User: What surface does this minibinder cover on its target, a C-type lectin domain-containing protein from Biomphalaria glabrata?

Target: MKYIQLQLIFLSLEILYLGGQRVNLQIKCRKFGYEMQTLRSATKCLSWNRDNVTFTEAKEHCEANGGFLATFKTEDEVALATTSKIWHFWVGLDDMQSQGMYRWHDDGTIAQNVKDIFKFQDMTRRPISADCASFMPSFSSHILTFCDTKAGFVCEIRAAS

Starting binder: MNKRREYMEWLIENMLSFLLEKGKVKSEERKQEIKKLLLDYVDKNGYEPVEEFSKEFMRRVAQ

Structure prediction before any mutation:
Amino acid sequence: MKYIQLQLIFLSLEILYLGGQRVNLQIKCRKFGYEMQTLRSATKCLSWNRDNVTFTEAKEHCEANGGFLATFKTEDEVALATTSKIWHFWVGLDDMQSQGMYRWHDDGTIAQNVKDIFKFQDMTRRPISADCASFMPSFSSHILTFCDTKAGFVCEIRAAS
Amino acid sequence: MNKRREYMEWLIENMLSFLLEKGKVKSEERKQEIKKLLLDYVDKNGYEPVEEFSKEFMRRVAQ
């Protein structure tokens, strides 16, 4: 039966393609001095920055290096963010375009299950104009704060989709 | 401005309420004591750098 041979050829081509994308990401990470992290959900290149800057300054810095403010969506990604020694850092999430609609910077999607993201903030009584998300490792949680607050930040570079 | 002070009170209240639920702050009375101290800190020092505020927060909770 030739069907099994075609399946094995197809799987081999998928493995070569995925291996090539990982090598390309490693080269890009090394060029920028980023740390490569392999998680269950994704492979990421991250740069942890202690310099206290505004959200916009952090975003522009990450984009100048061909990346974006890092996103931490899944439990294993949040666990990674929780290991940081930076007490408070900007991440790629904000609702500046439409209050209450939190948009991820990596793919432009609207965050779901907001309570799982902002684990302790009472969003029903949220002050107006705190539109930018950061992360606090001590609480294993994102927080919303004013976008002109000075904080550390994390950049991410990801393999092309 | 008073928007930033309002934000800090909201944030401190949420942080301490979370710790009360987790048993790291022992009572509502203790929560209110820490809240007052942290708001006095913010009034004197501001909340930036946020790292320094965060260290002061954790120090007060540990007392």

Advisor: It covers a largely hydrophobic patch with charged edges. The binder's first helix lies across the target's F120–A130 stretch, F139 and L144–D148, while a loop and the third helix meet target W87 and H88. All structures and binding outcomes here are computational estimates, not measurements. Each variant is compared with the template, the best design so far.

User: What does Y7->T/E48->L do to the starting binder?

Advisor: It is predicted to bind more weakly. In the first helix, Y7 lies against target P127, A130 and L144–F146, hydrogen bonding to T145 and the L144 backbone. The smaller threonine keeps P127 and F146 and bonds to S129 instead. Loop residue 48 also leaves target T149, so either substitution could be responsible.

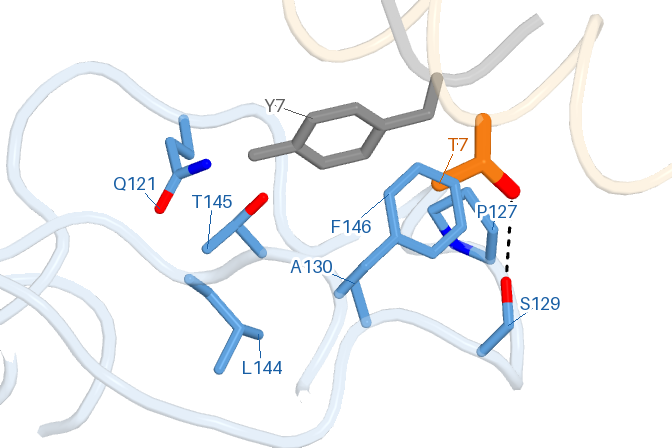
Y7->T near target P127, S129 and L144–F146, with the old side chain gray, the new one orange and target residues blue. Each close-up shows one of several predicted models, with close polar atoms joined by dashes; some don't hold up in repeat predictions, and the text doesn't count them.

User: And K3->R/R4->E/P49->R?

Advisor: That is a predicted loss. Binder R4 gives up its packing on target F146 and its salt bridge to D148. R3 takes over both, but the new glutamate may sit uncomfortably near that acidic residue. In the loop, R49 finds no lasting partner.

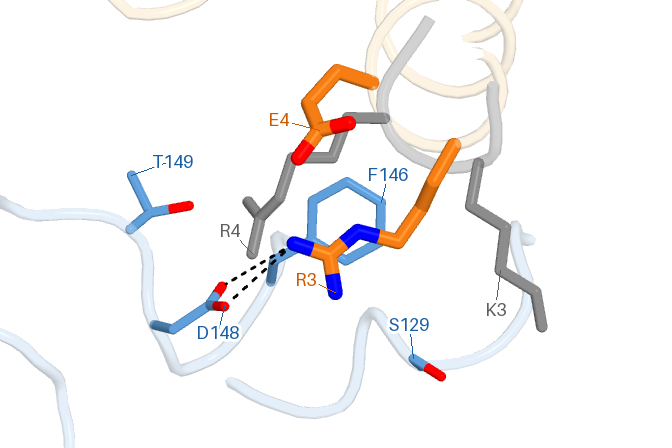
K3->R/R4->E beside target S129, F146 and D148.

User: How does Y7->H/M15->V fare?

Advisor: The pair is predicted to impair binding. Histidine keeps the bond to the target's L144 backbone but loses the T145 bond and A130 contact. Farther along the helix, valine retains target F120 and F139 but misses M136. Both smaller side chains probably cover the patch less fully.

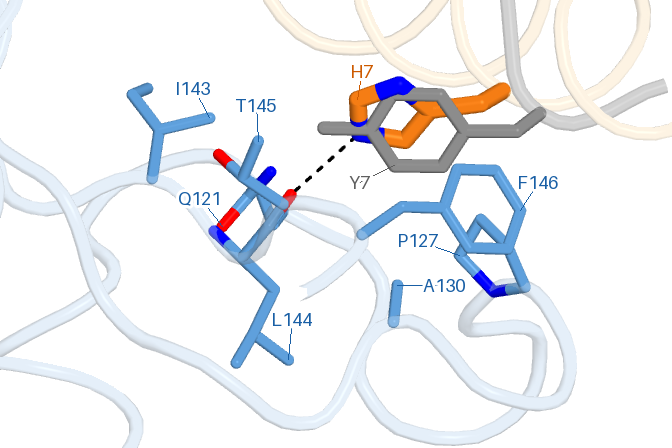
Y7->H among target P127, A130 and L144–F146.

User: What about Y7->R/L11->Y?

Advisor: Weaker binding is predicted. R7 trades most of tyrosine's contacts for a salt bridge to target D148. Y11 reaches target I143 and T145, whereas leucine only grazed F120 and Q121. The binder shifts, however, and its W10 loses target D122.

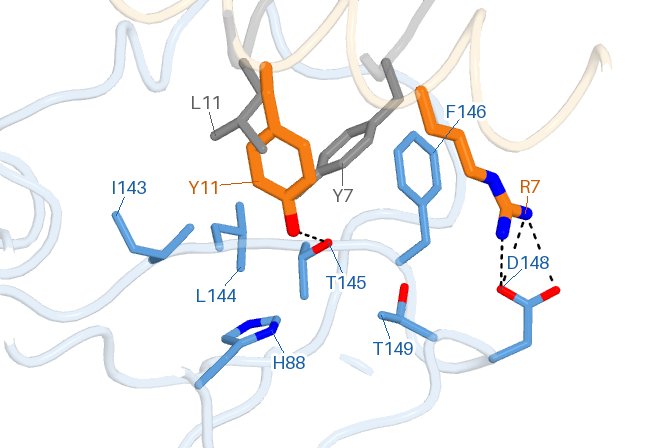
Y7->R/L11->Y near target I143, T145, F146 and D148.

User: What happens with L11->P/V50->L?

Advisor: A large loss is predicted. No reliable bound arrangement emerges to compare with the template, where loop residue V50 rests on target H88. Proline may disrupt the first helix, though its effect is not isolated.

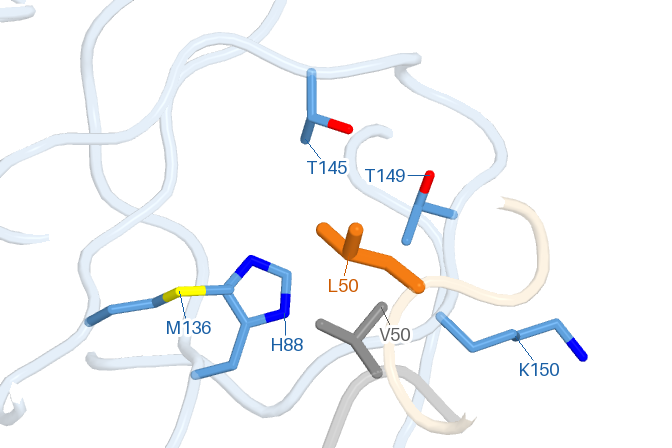
V50->L near target H88, M136 and T149.

User: And E52->A/S54->Y, in the third helix?

Advisor: This variant is predicted to bind more tightly and becomes the template. Serine touched only target W87; tyrosine also reaches M136 and hydrogen bonds to S138. A large ring with a polar tip plausibly suits that mixed surface. Position 52 has no persistent target contact either way, though alanine could help stabilize the helix.

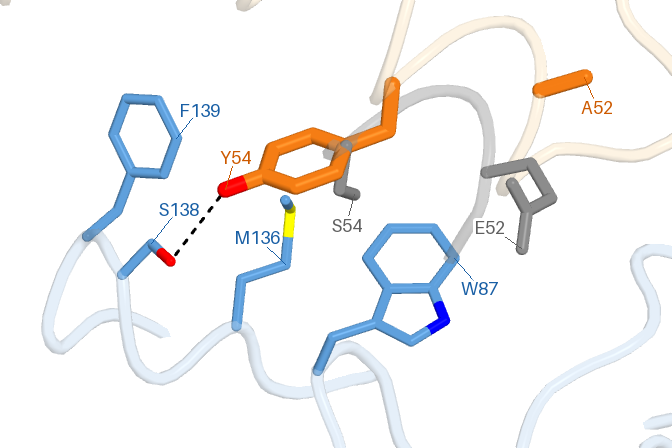
E52->A/S54->Y with target W87, M136 and S138.

User: What does E6->L/N14->D do?

Advisor: It gives a predicted gain, and both substitutions carry forward. Like asparagine, D14 lies against target F120 and Q121, but it adds a salt bridge to R125 and restores a bond to the D122 backbone that the template had lost. Position 6 only brushes target P127 before and after, yet its contribution cannot be excluded.

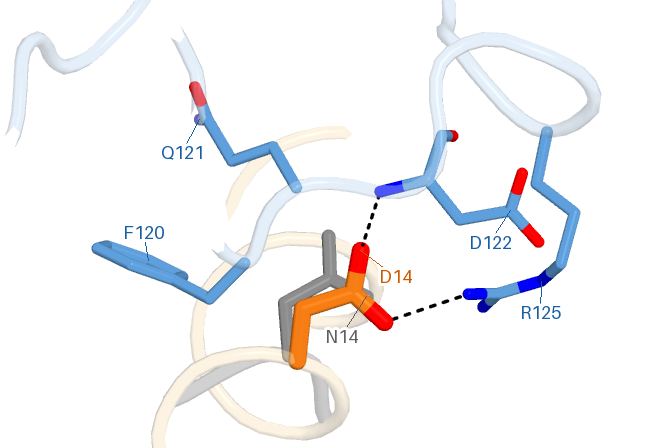
N14->D beside target F120, Q121, D122 and R125.

User: How about D14->S/F18->P?

Advisor: Together they are predicted to be very harmful. Serine keeps the bond to the target's D122 backbone but loses F120 and R125. Binder F18 sat against target F120 and F139; proline holds neither and probably distorts the helix.

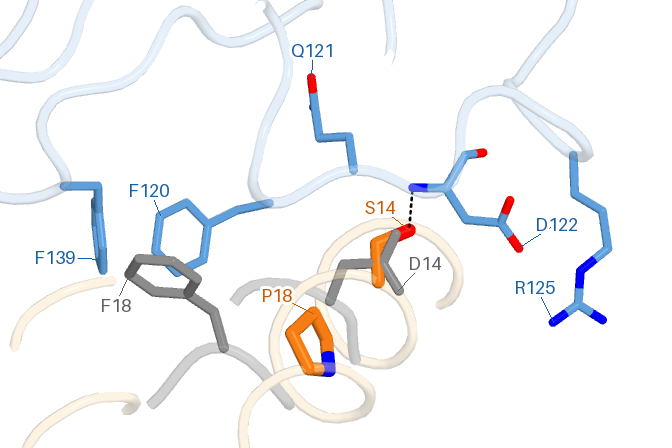
D14->S/F18->P near target F120, R125 and F139.

User: And L11->E/D14->F/F57->L?

Advisor: Binding is predicted to be much weaker, with no dependable placement on the target. The substitutions put a charge near target F120 and I143, remove the partner of R125 and shrink a side chain touching F139. Their effects cannot be separated.

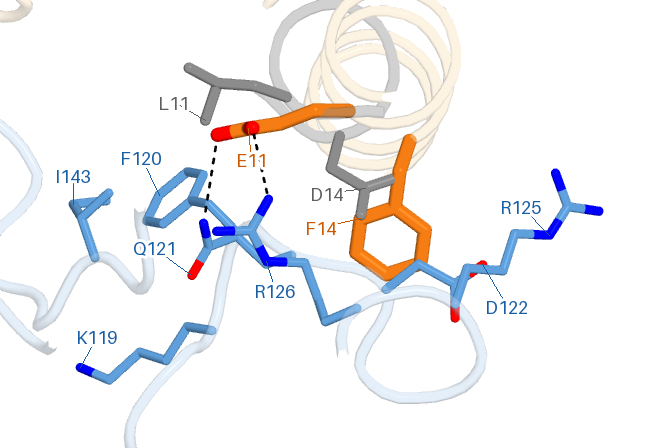
L11->E/D14->F near target F120, R125 and I143.

User: What comes of Y7->R/L11->N?

Advisor: The prediction is a severe loss, again without a trustworthy complex. Replacing tyrosine's ring and neighboring leucine with polar side chains may leave too little hydrophobic surface facing target I143–F146.

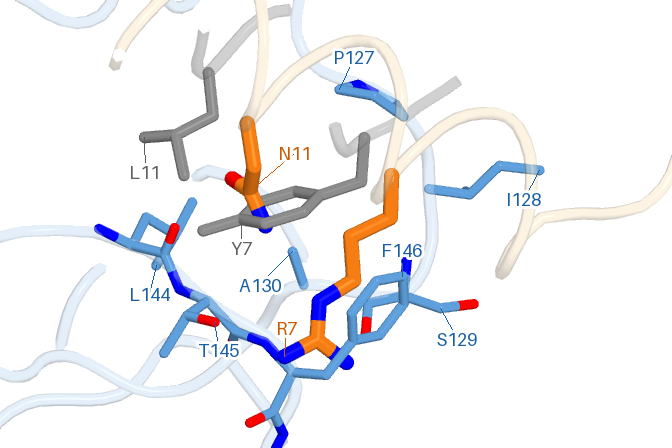
Y7->R/L11->N, overlaid on the template's pose, near target P127 and L144–F146.

User: What about W10->L/F18->W?

Advisor: This is predicted to impair binding greatly. Binder W10 lay along target Q121–P127, and F18 against F120 and F139. The binder moves, and neither replacement holds a stable contact. Leucine may be too small or tryptophan too bulky.

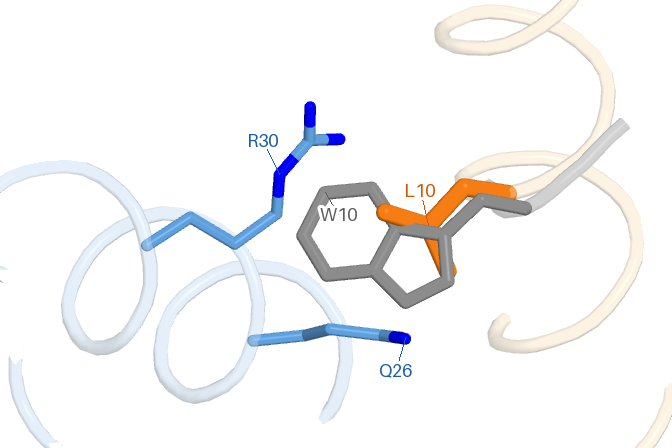
W10->L, with the old binder overlaid on the new pose, near target Q26 and R30.

User: And K3->R/L11->E?

Advisor: The variant is predicted to bind more weakly. Position 3 leaves target F146 and only skims P127–S129. E11 hydrogen bonds to target Q121, but binder Y7 loses its packing on L144 and W10 loses D122. The new polar contact may come at its neighbors' expense.

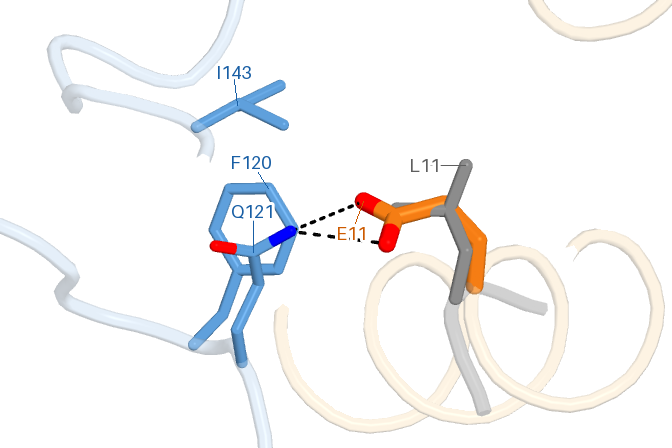
L11->E beside target F120, Q121 and I143.

User: How does W10->Y/P49->F/V50->T fare?

Advisor: It is predicted to bind much more tightly, making it the new template. Where proline had no regular partner, F49 nestles against target W87, H88, M136 and I143. Y10 keeps only R125 from tryptophan's broad footprint, and T50 loosens contact with W87. Filling that hydrophobic site with F49 is the likeliest explanation, although it is not tried alone.

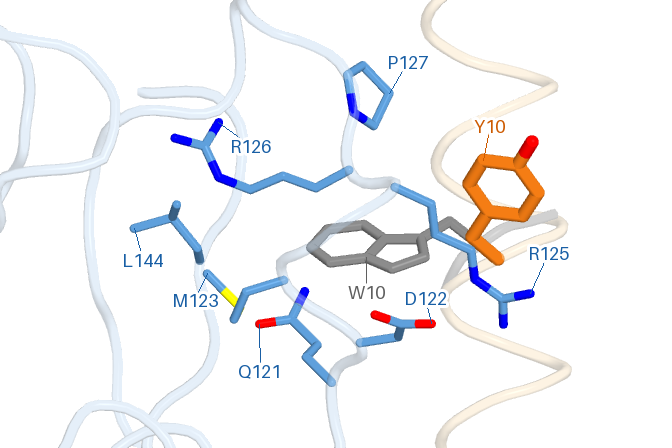
W10->Y along target Q121–M123 and R125–P127.

User: What does D14->N/E51->Q change?

Advisor: The pair is predicted to be harmless, with no clear gain, so the template stays. N14 loses the salt bridge to target R125 but keeps its other contacts, and Q51 rests on W87 as glutamate did. Binder Y10 picks up target Q121 and D122, perhaps compensating. The salt bridge seems dispensable here.

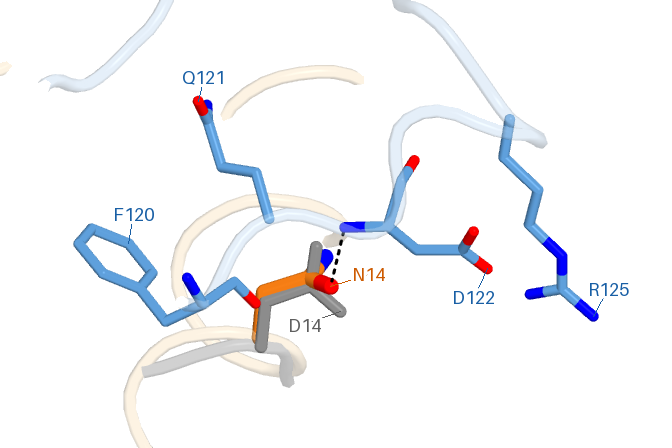
D14->N beside target F120, Q121, D122 and R125.

User: And Y7->E/T50->D/Y54->M?

Advisor: These are predicted to be harmful. E7 retains target P127 and F146 but loses tyrosine's other packing and its hydrogen bonds. M54 still covers target W87 and M136 without bonding to S138, while position 50 remains at the fringe of W87. Added charge on a hydrophobic surface may contribute.

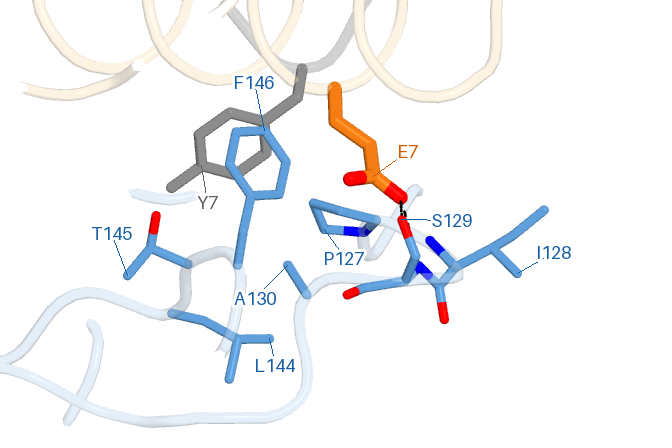
Y7->E near target P127, A130 and L144–F146.

User: What about Y7->M/E51->W?

Advisor: Predicted binding is about the same, and the template is kept. Methionine loses tyrosine's hydrogen bonds but still lies against target P127, T145 and F146, suggesting that hydrophobic coverage matters more there. W51 keeps the contact with target W87 and binder Y54 gains F139, which could mask a cost.

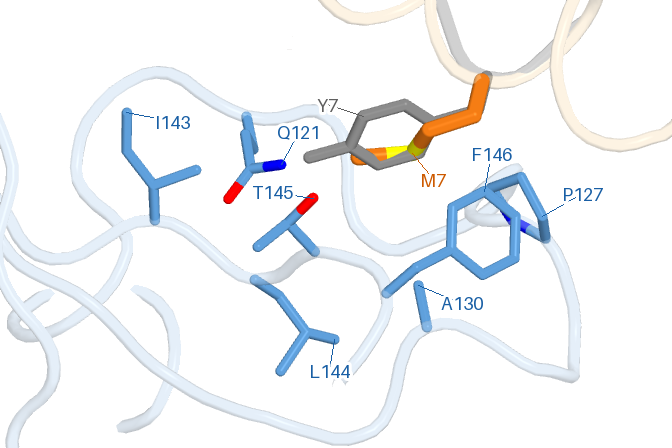
Y7->M among target P127, T145 and F146.

User: And K3->Y/E51->Q?

Advisor: Little change is predicted, so neither is adopted. Position 3 exchanges a hydrogen bond to target S129 for packing on P127, and Q51 stays on W87. Both positions appear tolerant.

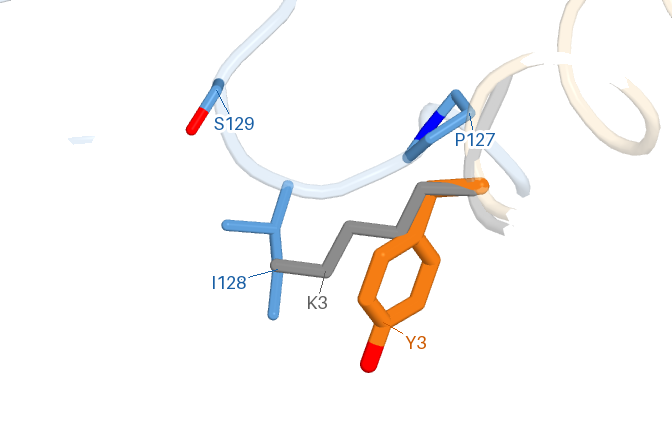
K3->Y beside target P127, I128 and S129.

User: Which design is best overall?

Advisor: The one carrying E6->L/W10->Y/N14->D/P49->F/V50->T/E52->A/S54->Y. It is predicted to bind much more tightly than the starting binder, with a confidently modelled interface.

Final binder: MNKRRLYMEYLIEDMLSFLLEKGKVKSEERKQEIKKLLLDYVDKNGYEFTEAFYKEFMRRVAQ

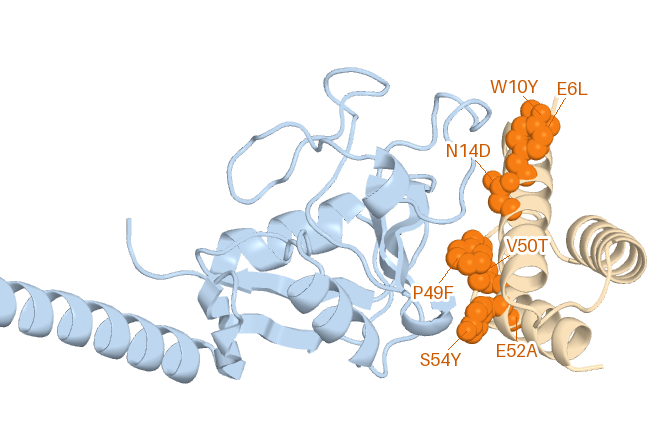
The final complex, with the target pale blue, the binder pale orange and the substituted side chains as orange spheres.

User: What does this target want from a binder?

Advisor: The predictions favor broad hydrophobic coverage, especially aromatic rings at binder positions 49 and 54 around target W87 and M136. Along the first helix, they favor tyrosine or perhaps methionine at 7 against target P127, T145 and F146, a ring at 10 against R125, and M15, F18 and L19 over the F120/F139 patch. At the edges, binder R4 complements target D148, and aspartate or asparagine at 14 bonds to the D122 backbone. Positions 3 and 51 allow more freedom.

The predictions argue against proline within the first helix, small or charged residues at 7, an acid at 4 and replacing L11, since every variant changing it is predicted to bind more weakly. Because substitutions always come in groups, each single-position preference remains an inference.